User: The target is RNA 2',3'-cyclic phosphodiesterase from Eubacteriales.

Target sequence: MRLFIAITFSPDFKNHFIDLKHQLRQRGVEGNFTLDENLHLTLCFIGETQQVDQIKSALKRVNFQPFVLSVSEVQNFRDMIWVVIKKNQALSELSKSIKIELDKAKIDYDRKPFKAHITLARKVEGDVPKLELPDAKMKVEKISLMKSARENGKLVYTEIFSAPQI

Starting minibinder: SSAAYLEEAEEFFNYFMAEAADDSEAQAAFRQLFEAFKARGRDDDSYDEFQDELFRRYAEYMRRHGGRGGYDFWDDQ

The two are predicted to dock like this:
């Protein structure tokens, strides 16, 4: 299974990113836009693994206090357009806590440094135009274990576990 | 905290220095940014400026070297 750990979005929060994609399209930006249902913030990429039950157990041991995400800006990175999240100590500590629990469980994961972002589009050419950036905020109360698969050439993300359980 | 910002900044700096091992000019630019960050107050604004400049310089390095270096989890598909 190809797995990653992510924050998924409330409908209201997601709608901000749907609107930003609409603004980009209206400004003539072309590329591979992230499907509305696939919008997320990756906390930790695991990749291809068989350690599913061990990952679920590690996520149960992650503790965090609910906190607020805030949007900072929209920028290019390589051939992508990102929404960047405002610097957030609680978010940084959550990322570290996940890695600590994965390490305790001897789970392999991608060790690249954490940069909080939401990908709006890929394979984009040119600079992102000025956008009407919303004052978008969301309370984070859970983390999700996501499965990534291609189904008939379409990228599908499926939540297979969350912590804490609702 | 100032210690938490320094730890995070060093993580990014070390990662990009390793990625650009073949480009001493890129490495010099990354080091200049990291030294400037360490000399400032290490507050939210100085850290945000450091990250923004570091990622911009890394994007320039990638363009000069014809595309992506290795796997990049900042683009999880």
């Amino acid at each position: 299974m190809r797995l990653f750990i992510a924050i998924t979005f409330s409908p209201d929060f997601k709608n901000h990113f749907i609107d930003l994609k609409h603004q980009l399209r209206q400004r003539g930006v072309e590329g591979n836009f992230t499907l509305d249902e696939n919008l997320h913030l990756t906390l930790c990429f695991i990749g291809e693994t068989q350690q599913v039950d061990q990952i679920k157990s590690a996520l149960k041991r992650v503790n965090f206090q609910p906190f607020v995400l805030s949007v900072s800006e929209v920028q290019n990175f390589r051939d992508m357009i990102w929404v960047v999240i405002k610097k957030n100590q609680a978010l940084s500590e959550l990322s570290k806590s996940i890695k600590i629990e994965l390490d305790k469980a001897k789970i392999d994961y991608d060790r690249k440094p954490f940069k909080a972002h939401i990908t709006l589009a890929r394979k984009v050419e040119g600079d992102v135009p000025k956008l009407e950036l919303p004052d978008a905020k969301m309370k984070v109360e859970k983390i999700s274990l996501m499965k990534s698969a291609r189904e008939n050439g379409k990228l599908v993300y499926t939540e297979i576990f969350s912590a804490p359980q609702i | 905290s100032s210690a938490a910002y320094l730890e995070e900044a060093e993580e990014f700096f070390n990662y990009f220095m390793a990625e650009a091992a073949d480009d001493s000019e890129a490495q010099a630019a990354f080091r200049q940014l990291f030294e400037a960050f360490k000399a400032r107050g290490r507050d939210d604004d100085s850290y945000d400026e450091f990250q923004d400049e570091l990622f911009r310089r890394y994007a320039e390095y990638m363009r000069r070297h014809g595309g992506r270096g290795g796997y990049d989890f900042w683009d999880d598909q």

Expert: Every structure and binding effect here is a model's prediction, presumably reasonable but not measured.

User: The first trial changes the binder's aspartate 72 to phenylalanine. Asp72 forms a salt bridge with the target's Arg78. What happens?

Expert: Predicted affinity is about the same, so the starting design remains the current lead. Phe72 lies against the target's Lys112 and the binder's Phe73 reaches target Trp82, perhaps offsetting the lost bridge.

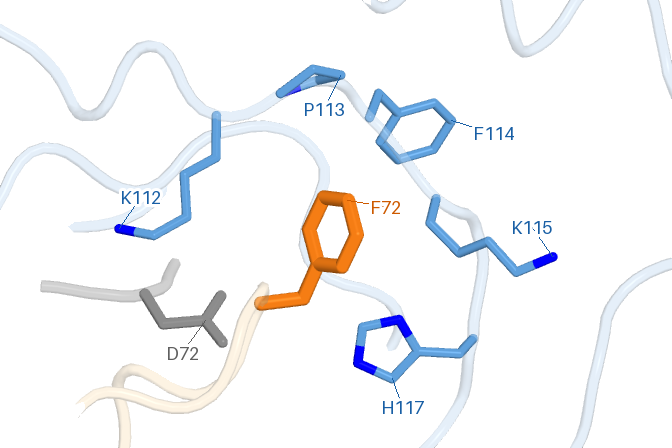
Aspartate 72 to phenylalanine near Lys112 and Pro113, with the old side chain gray, the new one orange and target residues blue. In every panel, a dashed line is a polar contact in that particular model; the description keeps to bonds found in a majority of the models.

User: What about tyrosine 5 to methionine with aspartate 76 to glutamate? Tyr5 rests against the target's Lys87, and Asp76 grazes its Arg122.

Expert: The pair is predicted to be tolerated, without gain, and is not kept. Met5 loses its hold while Glu76 forms a salt bridge with target Arg2, so the effects may cancel.

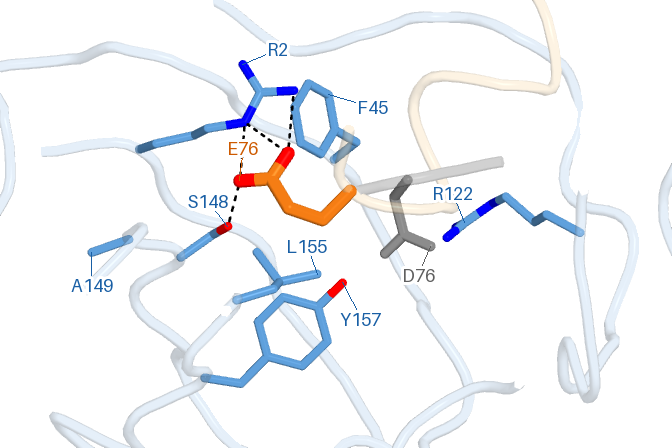
Aspartate 76 to glutamate, with target Arg2 and Arg122.

User: And phenylalanine 73 to tryptophan? Phe73 touches the target's Phe45, Asp110 and Lys112.

Expert: Predicted binding hardly moves, and the current lead stays. This variant's placement is too uncertain to interpret its contacts.

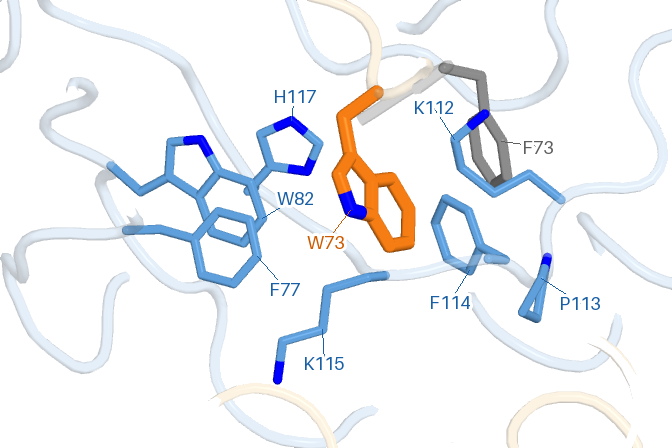
Phenylalanine 73 to tryptophan, with target Trp82, Lys112 and His117.

User: Tryptophan 74 has no lasting contact with the target. What does changing it to histidine do?

Expert: The variant is predicted to bind more tightly and becomes the current lead. His74 only brushes target Arg2, which explains little. A smaller, more polar ring may suit this charged neighborhood.

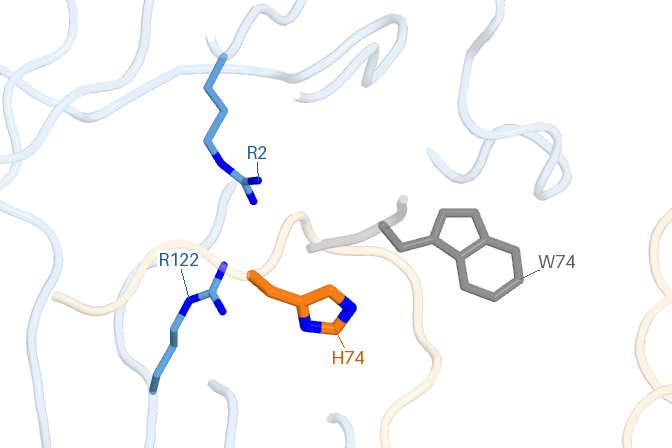
Tryptophan 74 to histidine, with target Arg2 and Arg122.

User: How about phenylalanine 55 to aspartate with glycine 69 to tryptophan? Phe55 nestles against the target's Phe77, Trp82 and Lys115, and Gly69's backbone hydrogen-bonds to its Arg78.

Expert: Together they are predicted to impair binding, and both are dropped. The model cannot place this variant reliably. Putting charge against aromatic rings or crowding a flexible loop could each be responsible.

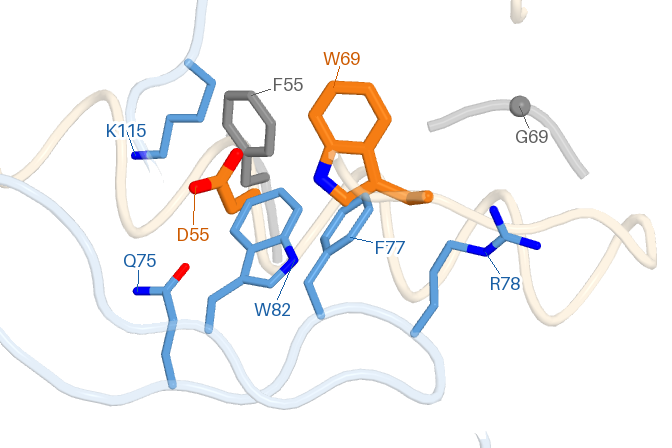
Phenylalanine 55 to aspartate and glycine 69 to tryptophan on the earlier pose, with target Phe77, Arg78 and Trp82.

User: What about glycine 67 to isoleucine? Its backbone also hydrogen-bonds to target Arg78.

Expert: Predicted affinity is higher, and Ile67 joins the current lead. The backbone bond persists. Further along, the binder's Phe73 gains a backbone hydrogen bond to target Arg2 and contact with Asp110, while the binder's His74 meets target Phe4. The branched residue may restrict the loop to a useful shape.

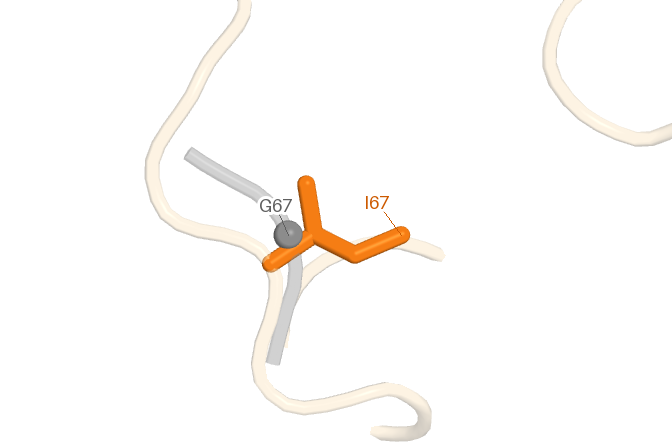
Glycine 67 to isoleucine, with no target residue close enough to draw.

User: And glutamine 32 to arginine? Gln32, in the second helix, does not engage the target.

Expert: The change is predicted to be neutral and is left out. Arg32 makes no lasting contact either, which probably explains it.

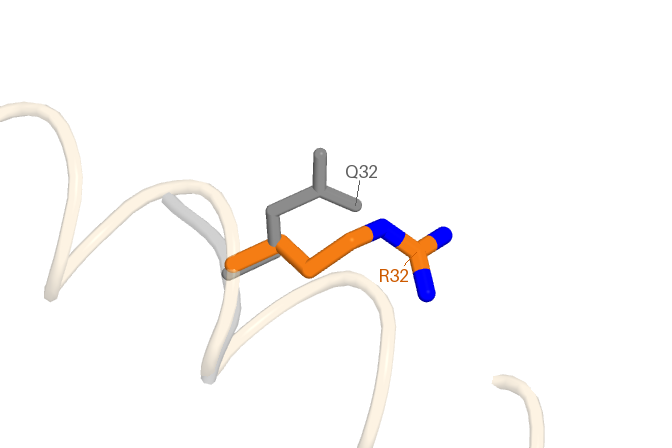
Glutamine 32 to arginine, with no target residue nearby.

User: Next come methionine 62 to leucine and phenylalanine 73 to aspartate. Met62 touches the target's Phe77 and Arg78. Phe73 now contacts its Thr42, Phe45 and Asp110, and bonds to Arg2 through the backbone.

Expert: The combination is predicted to stabilize the complex, so both enter the current lead. Leu62 retains only Arg78, and Asp73 has no persistent partner. Backbone hydrogen bonds form from binder Gly69 to target Arg78 and from binder His74 to target Arg2. However, His74 leaves target Phe4, and binder Asp72 loses a salt bridge with target Arg122. The loop may settle more favorably, but neither change can be credited alone.

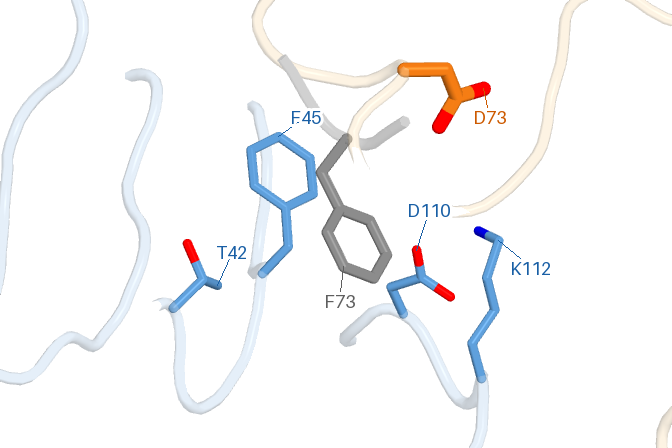
Phenylalanine 73 to aspartate, with target Thr42, Phe45, Asp110 and Lys112.

User: What of tyrosine 58 to leucine with isoleucine 67 to leucine? Tyr58 leans on the target's Phe77, and Ile67 has that backbone bond to Arg78.

Expert: This variant is predicted to bind more weakly and is set aside. Leu58 still meets Phe77, but Leu67 only skims Arg78, and the binder's Arg68 comes close to that same positive residue. Lost aromatic contact or a shifted loop could explain the decline.

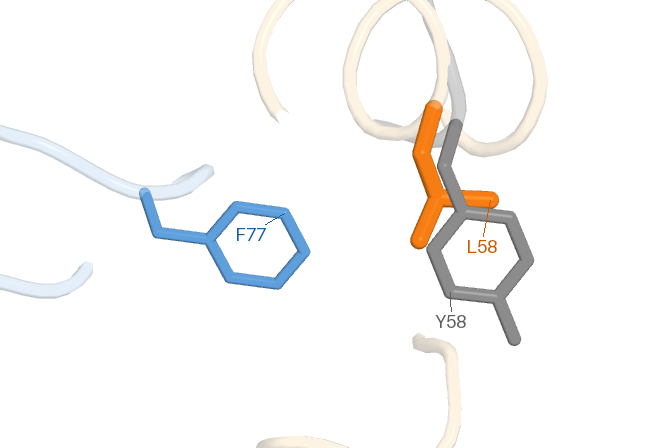
Tyrosine 58 to leucine, with target Phe77.

User: And aspartate 48 to asparagine? Asp48 has no regular target partner.

Expert: It is predicted to be damaging, so Asp48 stays. Asn48 touches the target's Lys86 and Lys87 and hydrogen-bonds to the Lys87 backbone. The binder's Tyr5 shifts from Lys87 to target Asn88 and Gln89, its Glu8 meets target Ser92, and its Arg68 loses a backbone bond to target Arg78. Removing negative charge near lysines may cost more than the new contacts supply.

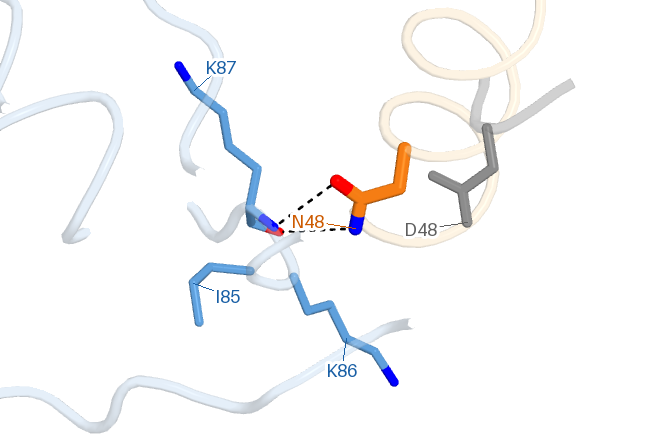
Aspartate 48 to asparagine, with target Lys86 and Lys87.

User: How does aspartate 52 to arginine fare? Asp52 hydrogen-bonds to the target's Gln75 and sits near its Glu73.

Expert: The change is predicted to improve binding and enters the current lead. Arg52 forms a salt bridge with Glu73, and binder His74 regains target Phe4. Turning repulsion into attraction probably outweighs the lost hydrogen bond.

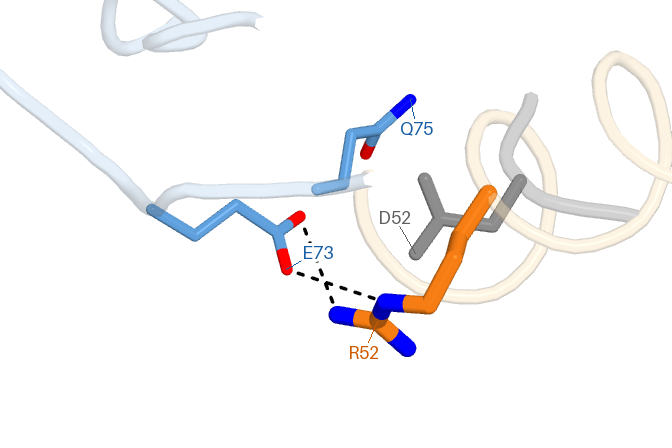
Aspartate 52 to arginine, with target Glu73 and Gln75.

User: What about phenylalanine 55 to arginine with aspartate 73 to glutamine? Phe55 still touches the target's Phe77, Trp82 and Lys115, while Asp73 has no partner.

Expert: Predicted affinity is far lower, and neither is kept. Gln73 stays unengaged. Arg55 keeps those neighbors and hydrogen-bonds to target Gln75, but brings positive charge beside Lys115. The binder's Phe12, Gln51 and Arg68 lose their links to the target's Phe114, Lys115 and Arg78, respectively, though binder Asp72 gains a hydrogen bond to target Thr119. Charge at position 55 is the likely cause, although it is never tested alone.

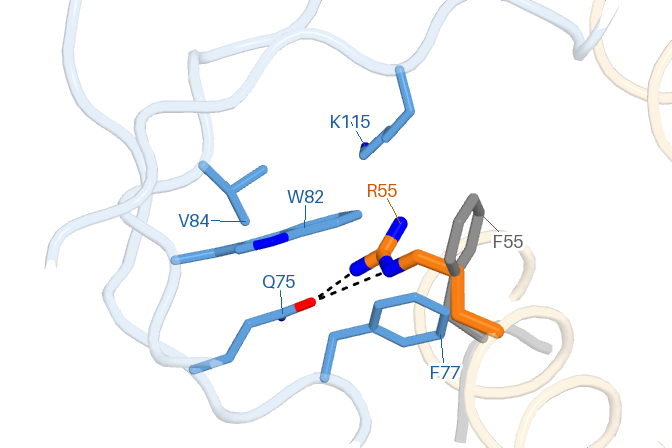
Phenylalanine 55 to arginine, with target Phe77, Trp82 and Lys115.

User: And glutamate 11 to aspartate? Glu11 lies against target Pro113.

Expert: Predicted binding is essentially unchanged, so Glu11 stays. The shorter Asp11 only grazes Pro113, while binder Asp73 meets target Phe45, possibly an even trade.

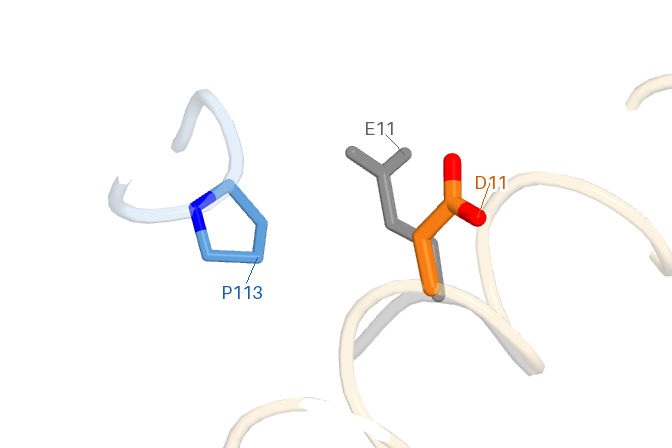
Glutamate 11 to aspartate, with target Pro113.

User: How about alanine 4 to glutamate with leucine 33 to alanine? Ala4 brushes target Gln89, and Leu33 has no lasting target contact.

Expert: They are predicted to be tolerated but bring no advantage, and the current lead stands. Ala33 remains unengaged, and binder Tyr71 loses target Phe77. Glu4 rests against Gln89 but approaches the target's negative Glu93, which may offset the added contact.

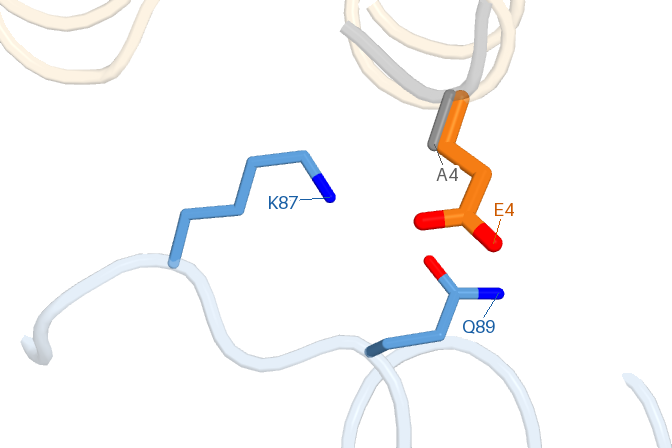
Alanine 4 to glutamate, with target Lys87 and Gln89.

User: What does aspartate 45 to glutamate do? Asp45 does not engage the target.

Expert: Predicted affinity holds level, and the change is not adopted. Glu45 keeps the charge and also finds no partner, so little difference is expected.

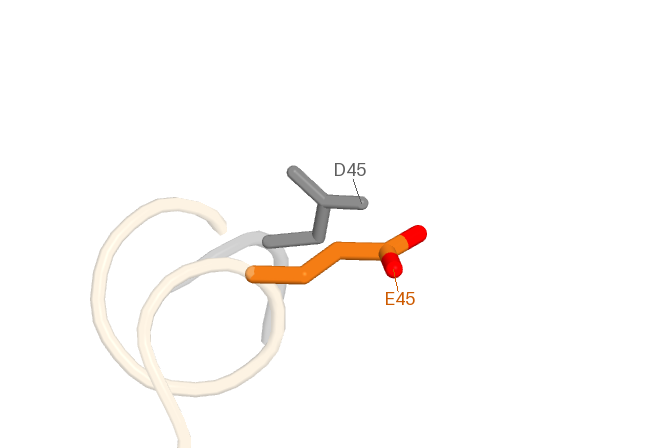
Aspartate 45 to glutamate, with no target residue nearby.

User: And alanine 4 to tyrosine, starting from that same light contact with target Gln89?

Expert: It is predicted to bind about as tightly, so Ala4 remains. Tyr4 touches the target's Lys87 and Gln89 and hydrogen-bonds to the Gln89 backbone, while binder Glu8 settles against Lys87. These added contacts do not explain the flat result.

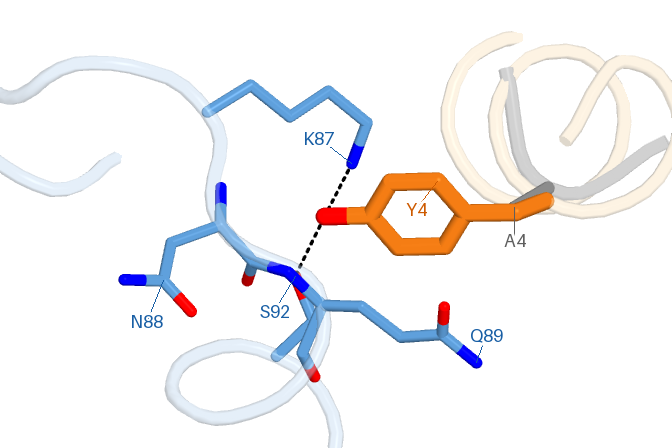
Alanine 4 to tyrosine, with target Lys87, Gln89 and Ser92.

User: Which design is best overall?

Expert: The current lead, carrying Arg52, Leu62, Ile67, Asp73 and His74, is predicted to bind far more tightly than the start, with a confidently modelled interface.

Final sequence: SSAAYLEEAEEFFNYFMAEAADDSEAQAAFRQLFEAFKARGRDDDSYDEFQRELFRRYAEYLRRHGIRGGYDDHDDQ

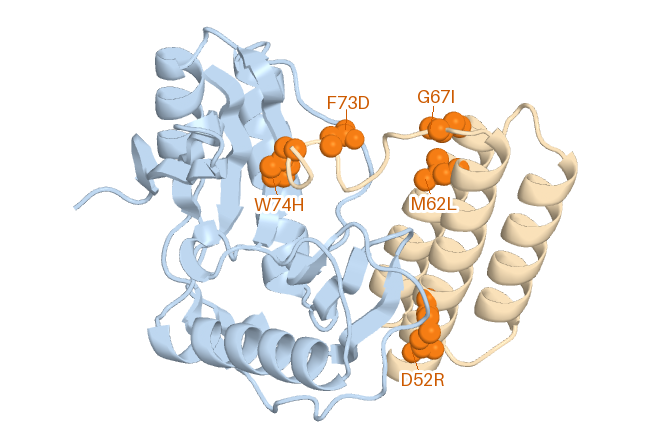
The final complex, with the target pale blue, the binder pale orange and the changed side chains as orange spheres.

User: What does this target want from a binder?

Expert: The predictions favor aromatic binder residues at the center. Phe55, Tyr58 and Tyr71 gather around the target's Phe77, with Phe55 and Tyr71 also reaching its Trp82 and Lys115. The binder's Phe12 and Tyr15 cover the target's stretch from Lys112 to Lys115.

Around that center, they favor complementary charges: binder Arg52 against target Glu73, and binder Glu7, Glu8 and Asp75 against target Lys96, Lys87 and Arg122, respectively. Position 48 does better with aspartate than asparagine.

In the binder's loop, they favor Ile67, with the backbone of residues 67 to 69 bonding to target Arg78, and histidine at 74, which ends up beside the target's Phe4, Thr42 and Phe45. Leu62 and Asp73 are supported only as a pair.

The predictions argue against charge at position 55 and against replacing Tyr58 and Ile67 with leucines, though both warnings rest on paired changes. Extra contacts alone, as at binder positions 4 and 48, do not raise predicted affinity.